Nanobody variants against a cyclophilin-like protein

A tyrosine at the end of a helix stands out in this binding site, offering a partner an aromatic ring, a hydroxyl group and an accessible backbone. It belongs to the target, a cyclophilin-like domain-containing protein from Bacteroidota, whose sequence here may cover just one domain.

Target sequence: MKIRIKGNSVRLRLTKSDVQALRETGNVSESTVISPGNIFTYILQKNTEAPRMYCSFSEGKMTVHLPHDKLCTLIYTEEIGVQDYAENGQEGGLFLLVEKDLKCLDTTSEDQSDMFDNPKTSC

Starting nanobody: QWQLVESGGGLVQAGGSLRLSCTASGFTVSKYGMGWYRQTAGNEREWVAFIEESGTTLYADSVKGRFTISRDNAKNTVYLQMNSLKPEDTAVYYCAAIDFKTMKVSWGQGTPVTVSS

A model of the two together, with the target as the first chain:
């Protein structure tokens, strides 16, 4: 699972294996040791009690929560992704995007074997 | 070649019921995830109900308690029982099969459902 953070925007990109883990266990997690003793973890979590997507952050863990209909759209349809805005105390809120990691025909530096087929010819 | 053929669509009054059928050929429905989807003119296709390989069923919030997905393995057929129909349920209904190993989706041709007030 890949993360991109840019301003008030968080984007998660899921491989086929990530979607299977989300379907089977209800979450996908990735950790990075930023410096000695300092671990950043980002999590995509099923949350069927939530009325919409939101993001929580505590103790080096960022969790993006998926409500039932968003989760089912991502897993059980061909939709590329799901999105929402969450309250964060900033104008316009936090943009949250969770999408399938699509193959790019014009890149050769990345292993794309677990990526989704791209209906477009370019990235 | 995989084929999915929907049937059972038609015109029904609000509060009525319909049963949709999706018969598969070229594969065994119990080995894949099977779902029902619907589309209105000018909109994206909407997920309605799903039955996993295990037999676990899932529903969109808009149809929960009114619609029931089921599977008959002997007939290689998936059903959508639609009760308490509303005009908002008017759409073309599609059956689909998902191979979770490849994430490929196979679609039926669709069956139109019209719910009159």
């Amino acid at each position: 699972m890949k993360i991109r953070i840019k301003g008030n925007s968080v984007r998660l990109r899921l491989t086929k294996s990530d979607v299977q883990a989300l379907r089977e266990t209800g979450n996908v997690s990735e950790s990075t040791v930023i410096s000695p003793g300092n671990i950043f973890t980002y999590i995509l979590q099923k949350n069927t009690e939530a009325p919409r997507m939101y993001c929580s952050f505590s103790e080096g863990k960022m969790t993006v929560h998926l409500p039932h209909d968003k989760l089912c759209t991502l897993i059980y349809t061909e939709e590329i992704g799901v999105q929402d805005y969450a309250e964060n105390g900033q104008e316009g809120g936090l943009f949250l995007l969770v999408e399938k990691d699509l193959k790019c025909l014009d890149t050769t530096s990345e292993d794309q074997s677990d990526m989704f087929d791209n209906p477009k010819t370019s990235c | 070649q995989w084929q999915l053929v929907e049937s059972g669509g038609g015109l029904v009054q609000a509060g009525g019921s319909l049963r949709l059928s999706c018969t598969a050929s070229g594969f065994t429905v119990s080995k894949y995830g099977m779902g029902w989807y619907r589309q209105t003119a000018g909109n994206e296709r909407e997920w309605v109900a799903f039955i996993e390989e295990s037999g676990t069923t899932l529903y969109a919030d808009s149809v929960k308690g009114r619609f029931t997905i089921s599977r008959d393995n002997a007939k290689n057929t998936v059903y959508l029982q639609m009760n308490s129909l509303k005009p908002e349920d008017t759409a073309v209904y599609y059956c689909a099969a998902i191979d979770f190993k490849t994430m490929k989706v196979s679609w039926g041709q669709g069956t139109p459902v019209t719910v009159s007030s």

All structures and binding outcomes here are predictions, with no measurements behind them. Numbering is sequential along each chain and follows no antibody scheme.

At the start, binder residues Y37, F50, E52, L58, I98 and F100 surround that tyrosine, target Y76. Binder E52 and E53 form salt bridges with target R23, while binder V105 and W107 lie against target E78. Each variant mutates the working design, meaning the best nanobody so far.

1. What does L58Y do in CDR2? It is predicted to weaken binding, so the starting design stays. The leucine rests against target Y76, whereas the tyrosine variant cannot be placed reliably on the target. A larger, more rigid side chain with a polar tip probably fits poorly beside the target's ring.

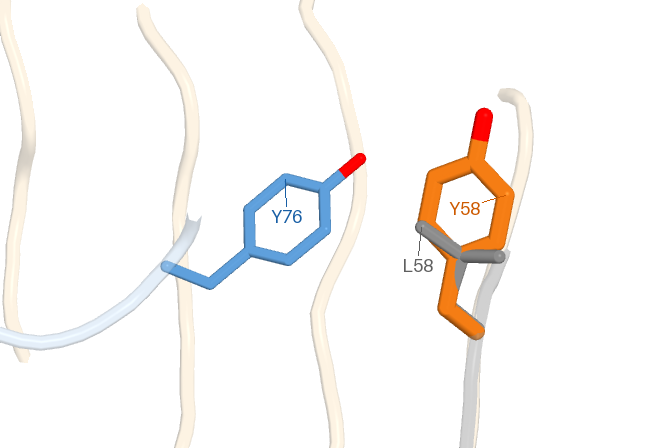
L58Y is overlaid on the earlier design's pose near target Y76, with the old side chain in gray, the new one in orange and the target in blue. The close-ups each come from a single predicted structure, whose polar contacts are dashed; the text follows the consensus of the predictions, so the two can differ.

2. How does V105Y in CDR3 fare? Predicted affinity rises sharply, and this variant becomes the working design. Valine touches only target E78. Tyrosine lies along target Y76, T77 and E78 and forms hydrogen bonds to the backbone of Y76 and T77. The likely advantage is that its ring covers the stretch where the helix turns into a loop, while its hydroxyl can bond to exposed backbone groups.

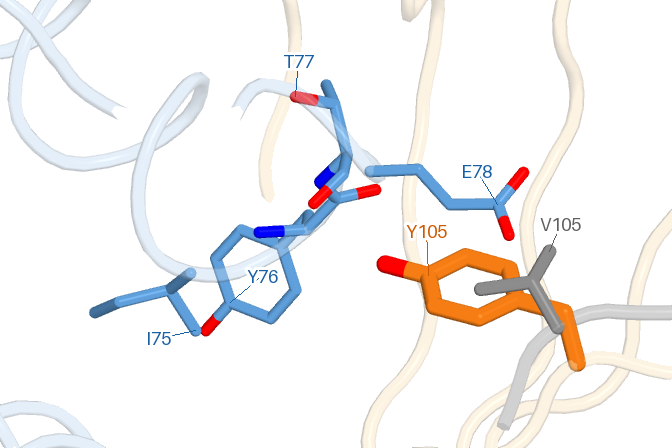
V105Y is shown with target I75, Y76, T77 and E78.

3. What follows from F100M, also in CDR3? The variant is expected to be a much weaker binder and is dropped. Phenylalanine sits against target R23, I75 and Y76, and with methionine no dependable binding arrangement emerges. Both are hydrophobic, which suggests that the flat, rigid shape of the ring matters here.

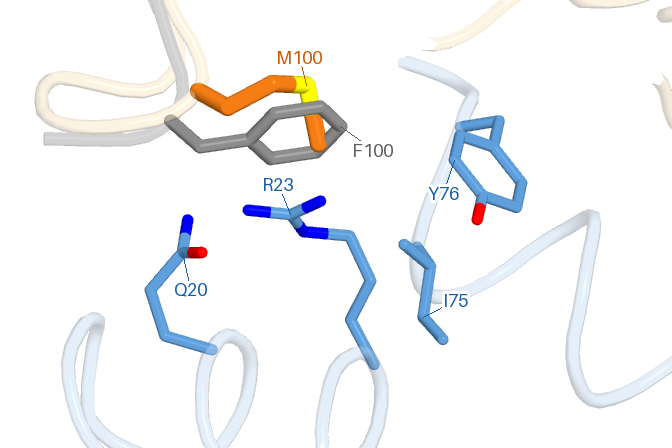
F100M is shown with target Q20, R23, I75 and Y76.

4. What happens when E53D shortens an acidic side chain in CDR2? The mutation is predicted to be harmless, but it brings no gain and is not kept. Glutamate forms a salt bridge with target R23, while aspartate makes no lasting contact with the target. That bridge appears dispensable, perhaps because binder E52 also pairs with the arginine.

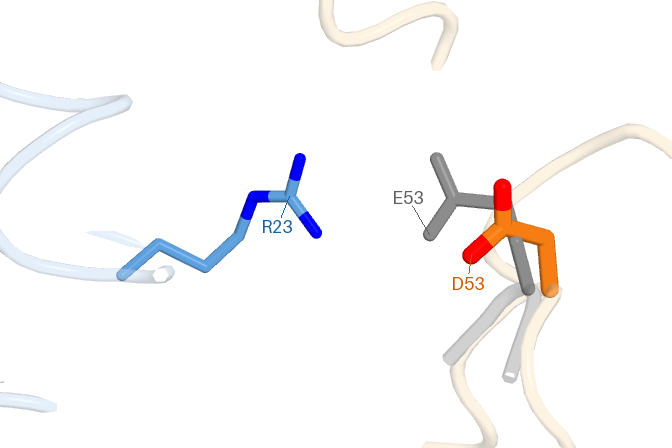
E53D is shown with target R23.

5. How does E53S/Y105R compare with the working design? Predicted affinity falls steeply, and neither mutation is retained. The pair removes the glutamate that pairs with target R23 and the tyrosine that covers target Y76 through E78, leaving the binding geometry uncertain. Since variant 4 tolerates losing the salt bridge, replacing the tyrosine is the likelier cause, although neither mutation is tested alone.

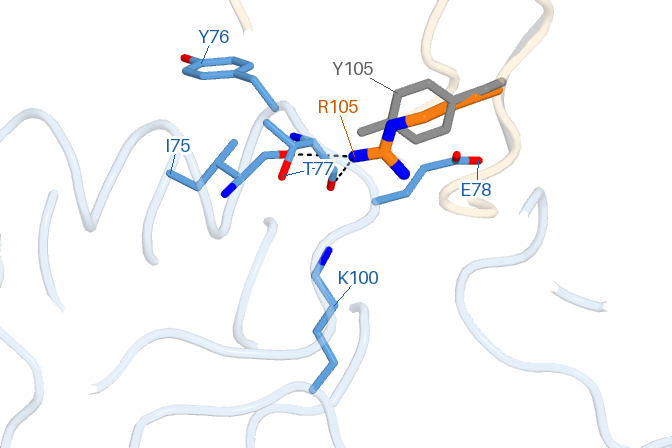
Y105R is shown with target I75, Y76, T77, E78 and K100.

6. What is the effect of F50D in CDR2? It is predicted to be very harmful, so F50 stays. The phenylalanine presses against target Y76, and the aspartate variant has no convincing fit to the target. Burying a small charged group beside that ring would probably sacrifice nonpolar contact and also strip water from the carboxylate.

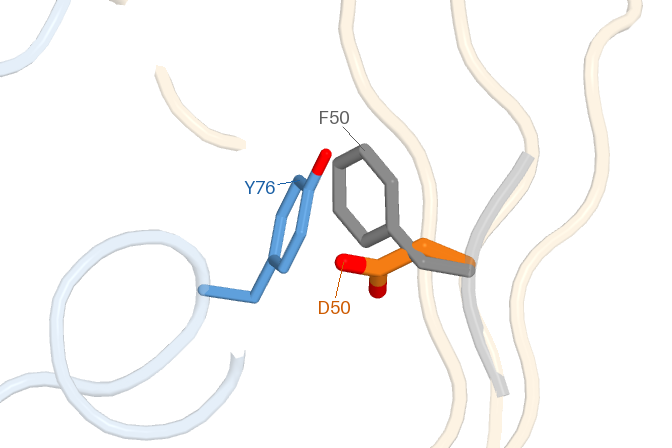
F50D is overlaid on the earlier design's pose near target Y76.

7. What comes of placing a ring in CDR2 with E53Y? It is expected to reduce affinity and is set aside. The salt bridge to target R23 disappears, and the tyrosine finds no stable partner on the target. Aspartate loses the same bridge without penalty, so the contacts do not explain the difference. The ring's bulk may be responsible.

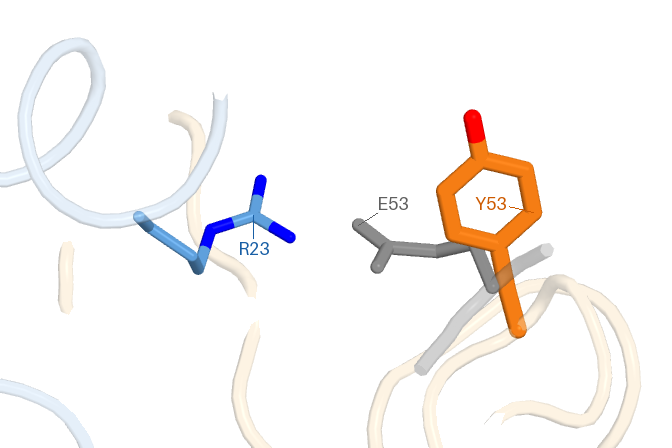
E53Y is shown with target R23.

8. How does the CDR3 pair F100R/T102M perform? It is predicted to weaken binding greatly, and the working design is unchanged. Beforehand, binder F100 contacts target R23, I75 and Y76, and the backbone of binder T102 hydrogen-bonds to target K16. Afterward, the complex cannot be modelled with confidence. An arginine close to target R23 could be repelled, but its effect cannot be separated from the methionine's.

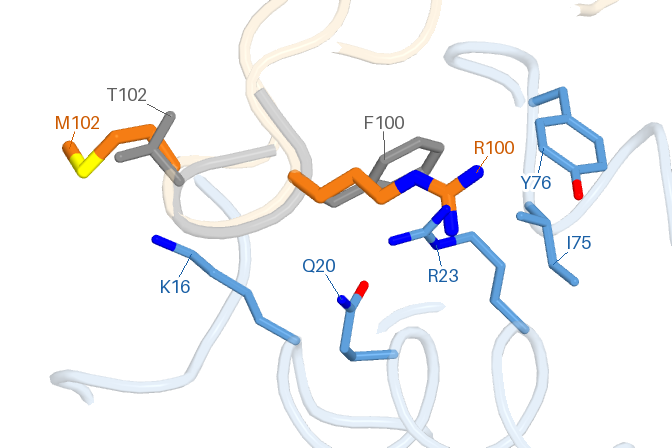
F100R/T102M is overlaid on the earlier design's pose with target K16, Q20, R23, I75 and Y76.

9. What does E52L/F100A do? It is expected to reduce affinity severely and is discarded. Leucine cannot reproduce the glutamate's salt bridge to target R23 or its hydrogen bond to target Y76, and alanine lacks the ring that leans on those same residues. No reliable pose is found, and either loss could account for that.

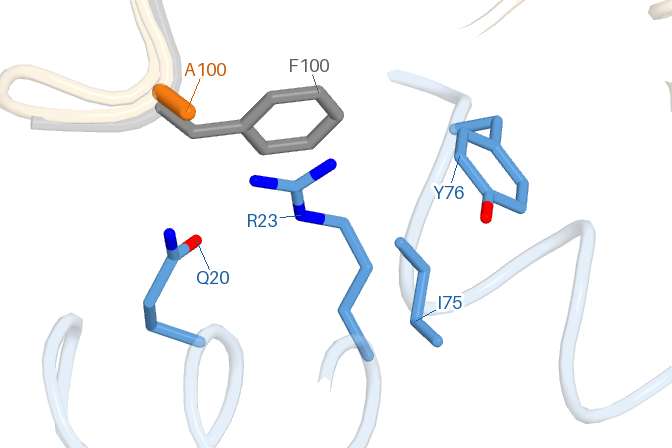
F100A is overlaid on the earlier design's pose with target Q20, R23, I75 and Y76.

10. Where does E53W/Y105Q stand? This variant is expected to be a far weaker binder and is not carried forward. Its placement on the target is unresolved. Tryptophan puts bulk where glutamate pairs with target R23, and glutamine, though able to form hydrogen bonds, has no ring to lay along target Y76, T77 and E78. Both mutations may contribute.

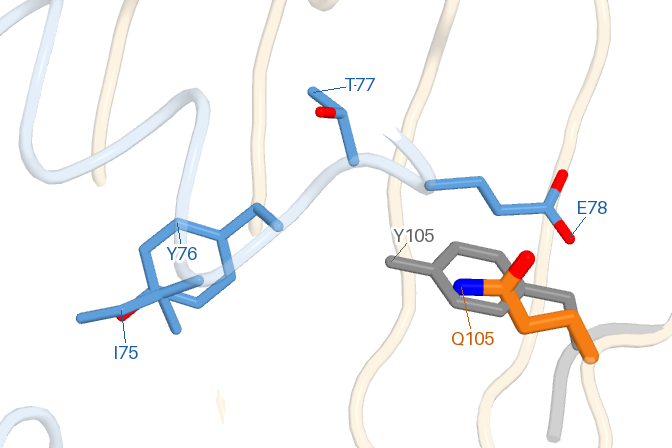
Y105Q is overlaid on the earlier design's pose with target I75, Y76, T77 and E78.

11. What happens when L58I moves a side-chain branch in CDR2? The mutation is expected to enhance affinity and joins the working design. Isoleucine contacts target Y76 just as leucine does. Elsewhere, binder K104 gains a salt bridge with target D117, while binder T102 loses its backbone hydrogen bond to target K16. Branching nearer the backbone may subtly adjust how the nanobody sits, though the local contacts alone do not explain the gain.

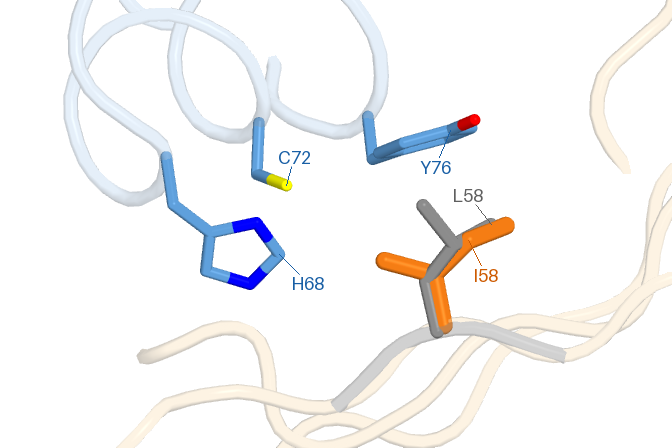
L58I is shown with target H68, C72 and Y76.

12. How does F50I in CDR2 turn out? Predicted affinity is about the same, so the working design keeps F50. Isoleucine also rests on target Y76. Around it, binder W47 trades target Y76 for T77, binder I98 loses contact with target Y76, and binder F100 with target I75. Taken with F50D, this suggests that the position needs a hydrophobic side chain but not necessarily an aromatic one.

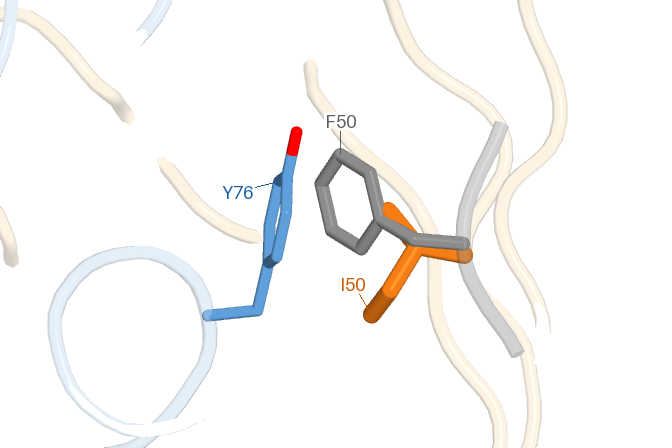
F50I is shown with target Y76.

13. What results from F100Y/Y105S in CDR3? The pair is predicted to be very harmful and is rejected. Binder Y100 still meets target R23 and Y76 but gives up the contacts with target Q20 and I75. Binder S105 touches target E78 and bonds to it through its own backbone, but the hydrogen bonds to target Y76 and T77 are gone. The nanobody also shifts, bringing its I58 against target H68 and breaking the salt bridge between its E52 and target R23. The damage cannot be assigned to one mutation.

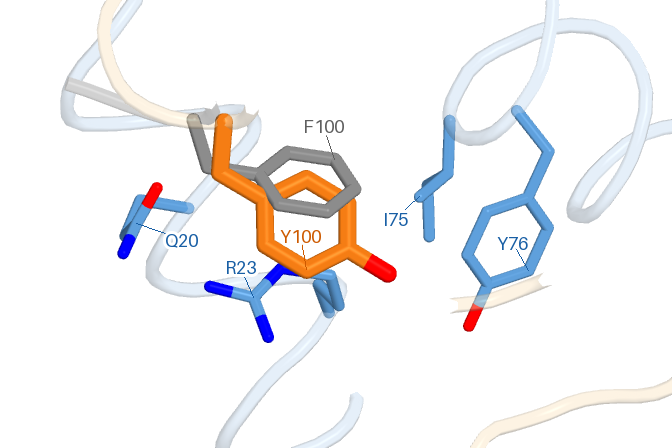
F100Y is shown with target Q20, R23, I75 and Y76.

14. How does T102E/Y105I, another CDR3 pair, fare? Predicted affinity falls a long way, and neither mutation is kept. The glutamate, like the threonine, only grazes target K16, despite their opposite charges. Isoleucine maintains contact with target T77 and E78 but cannot supply the tyrosine's hydrogen bonds to the target backbone. Binder K104 also loses its salt bridge to target D117, and binder F100 no longer rests against target Q20. The missing hydroxyl is a plausible cause, although T102E may share the responsibility.

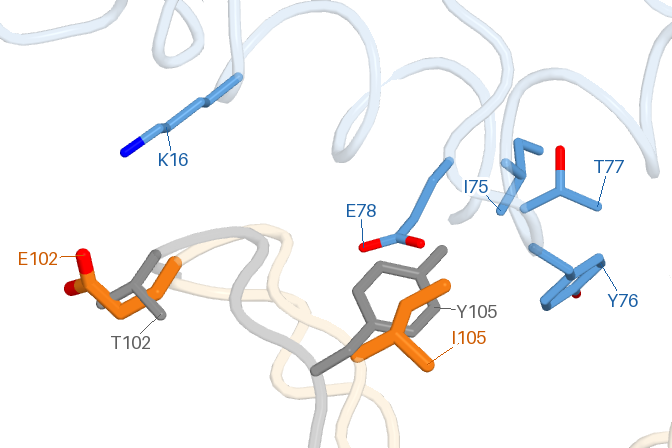
T102E/Y105I is shown with target K16, I75, Y76, T77 and E78.

15. What is the effect of G33V/F50I, spanning CDR1 and CDR2? It is predicted to strengthen binding, and both mutations enter the working design. Glycine makes no consistent contact, whereas valine reaches target Y76, which binder position 50 continues to touch. Binder W47 leaves target Y76 and picks up target H68, D69 and T77, while binder F100 stops packing against target Q20. Because F50I alone is neutral in variant 12, the gain points to the added valine, though it may depend on room left by the smaller isoleucine.

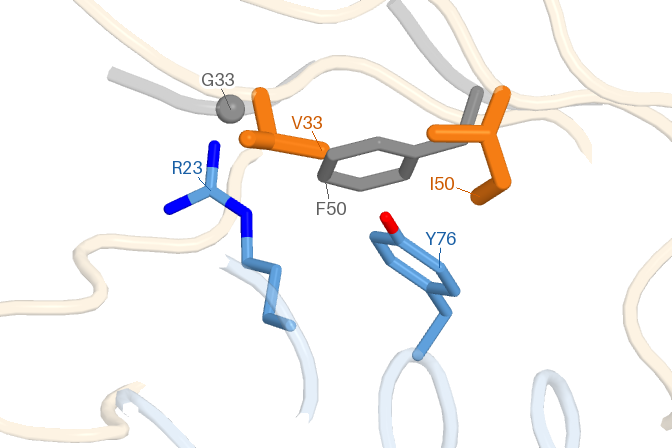
G33V/F50I is shown with target R23 and Y76.

16. What happens when E53Q swaps a CDR2 acid for its amide? The mutation is predicted to be harmless, with no advantage that would displace E53. A hydrogen bond to target R23 takes the place of the salt bridge. A negative charge therefore seems unnecessary here, as a neutral polar side chain of similar size serves about as well.

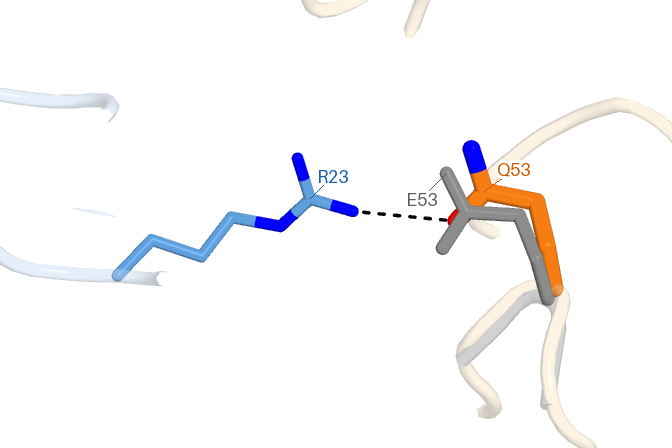
E53Q is shown with target R23.

17. What does E52I do at the neighboring position? It is expected to reduce affinity greatly, so E52 stays. The glutamate forms a salt bridge with target R23 and both touches and hydrogen-bonds to target Y76. With isoleucine, no trustworthy pose remains. This single mutation suggests that the polar link between those target residues is important and that a hydrophobic side chain cannot stand in for it.

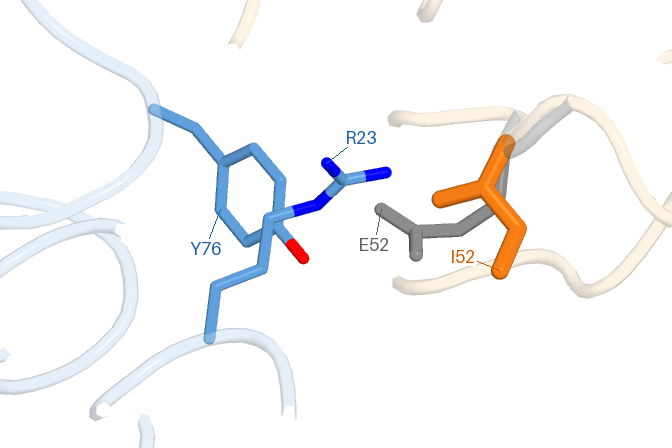
E52I is overlaid on the earlier design's pose with target R23 and Y76.

The best design overall is variant 15, which carries G33V/F50I/L58I/V105Y relative to the start. It is expected to be a much stronger binder than the starting nanobody, and its interface is modelled with confidence.

Final sequence: QWQLVESGGGLVQAGGSLRLSCTASGFTVSKYVMGWYRQTAGNEREWVAIIEESGTTIYADSVKGRFTISRDNAKNTVYLQMNSLKPEDTAVYYCAAIDFKTMKYSWGQGTPVTVSS

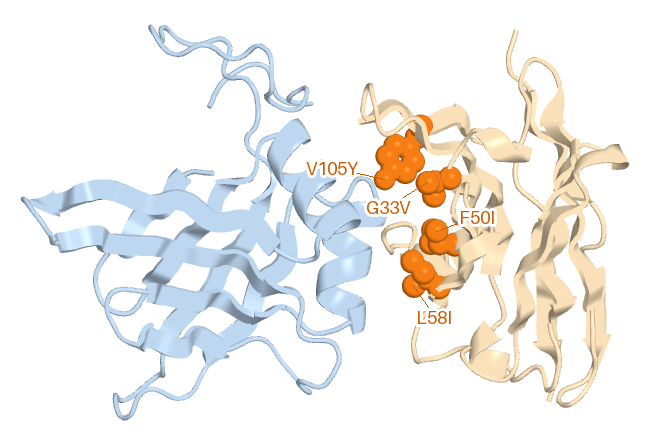
The final complex is shown with the target in pale blue, the binder in pale orange and the side chains that differ from the start as orange spheres.

The predictions favor a binder that encloses target Y76 in closely fitting hydrophobic side chains: valine at 33 together with isoleucine at 50, and isoleucine at 58. Beside this cluster, they favor phenylalanine at binder position 100, against target R23, I75 and Y76, and tyrosine at 105, where it can hydrogen-bond to the backbone of target Y76 and T77. Binder Y37, W47, I98, M103, K104 and W107 also contribute to the modelled interface, but no variant tests them.

Among the polar positions, the predictions favor keeping binder E52, which links target R23 and Y76. Binder position 53 is more forgiving and accepts glutamate, aspartate or glutamine. The changes to avoid in the binder are aspartate at 50, a hydrophobic replacement at 52, tyrosine at 53 or 58, and loss of the ring at 100. Replacing Y105 also looks unfavorable, since valine and every paired mutation tried there give much weaker predicted binding.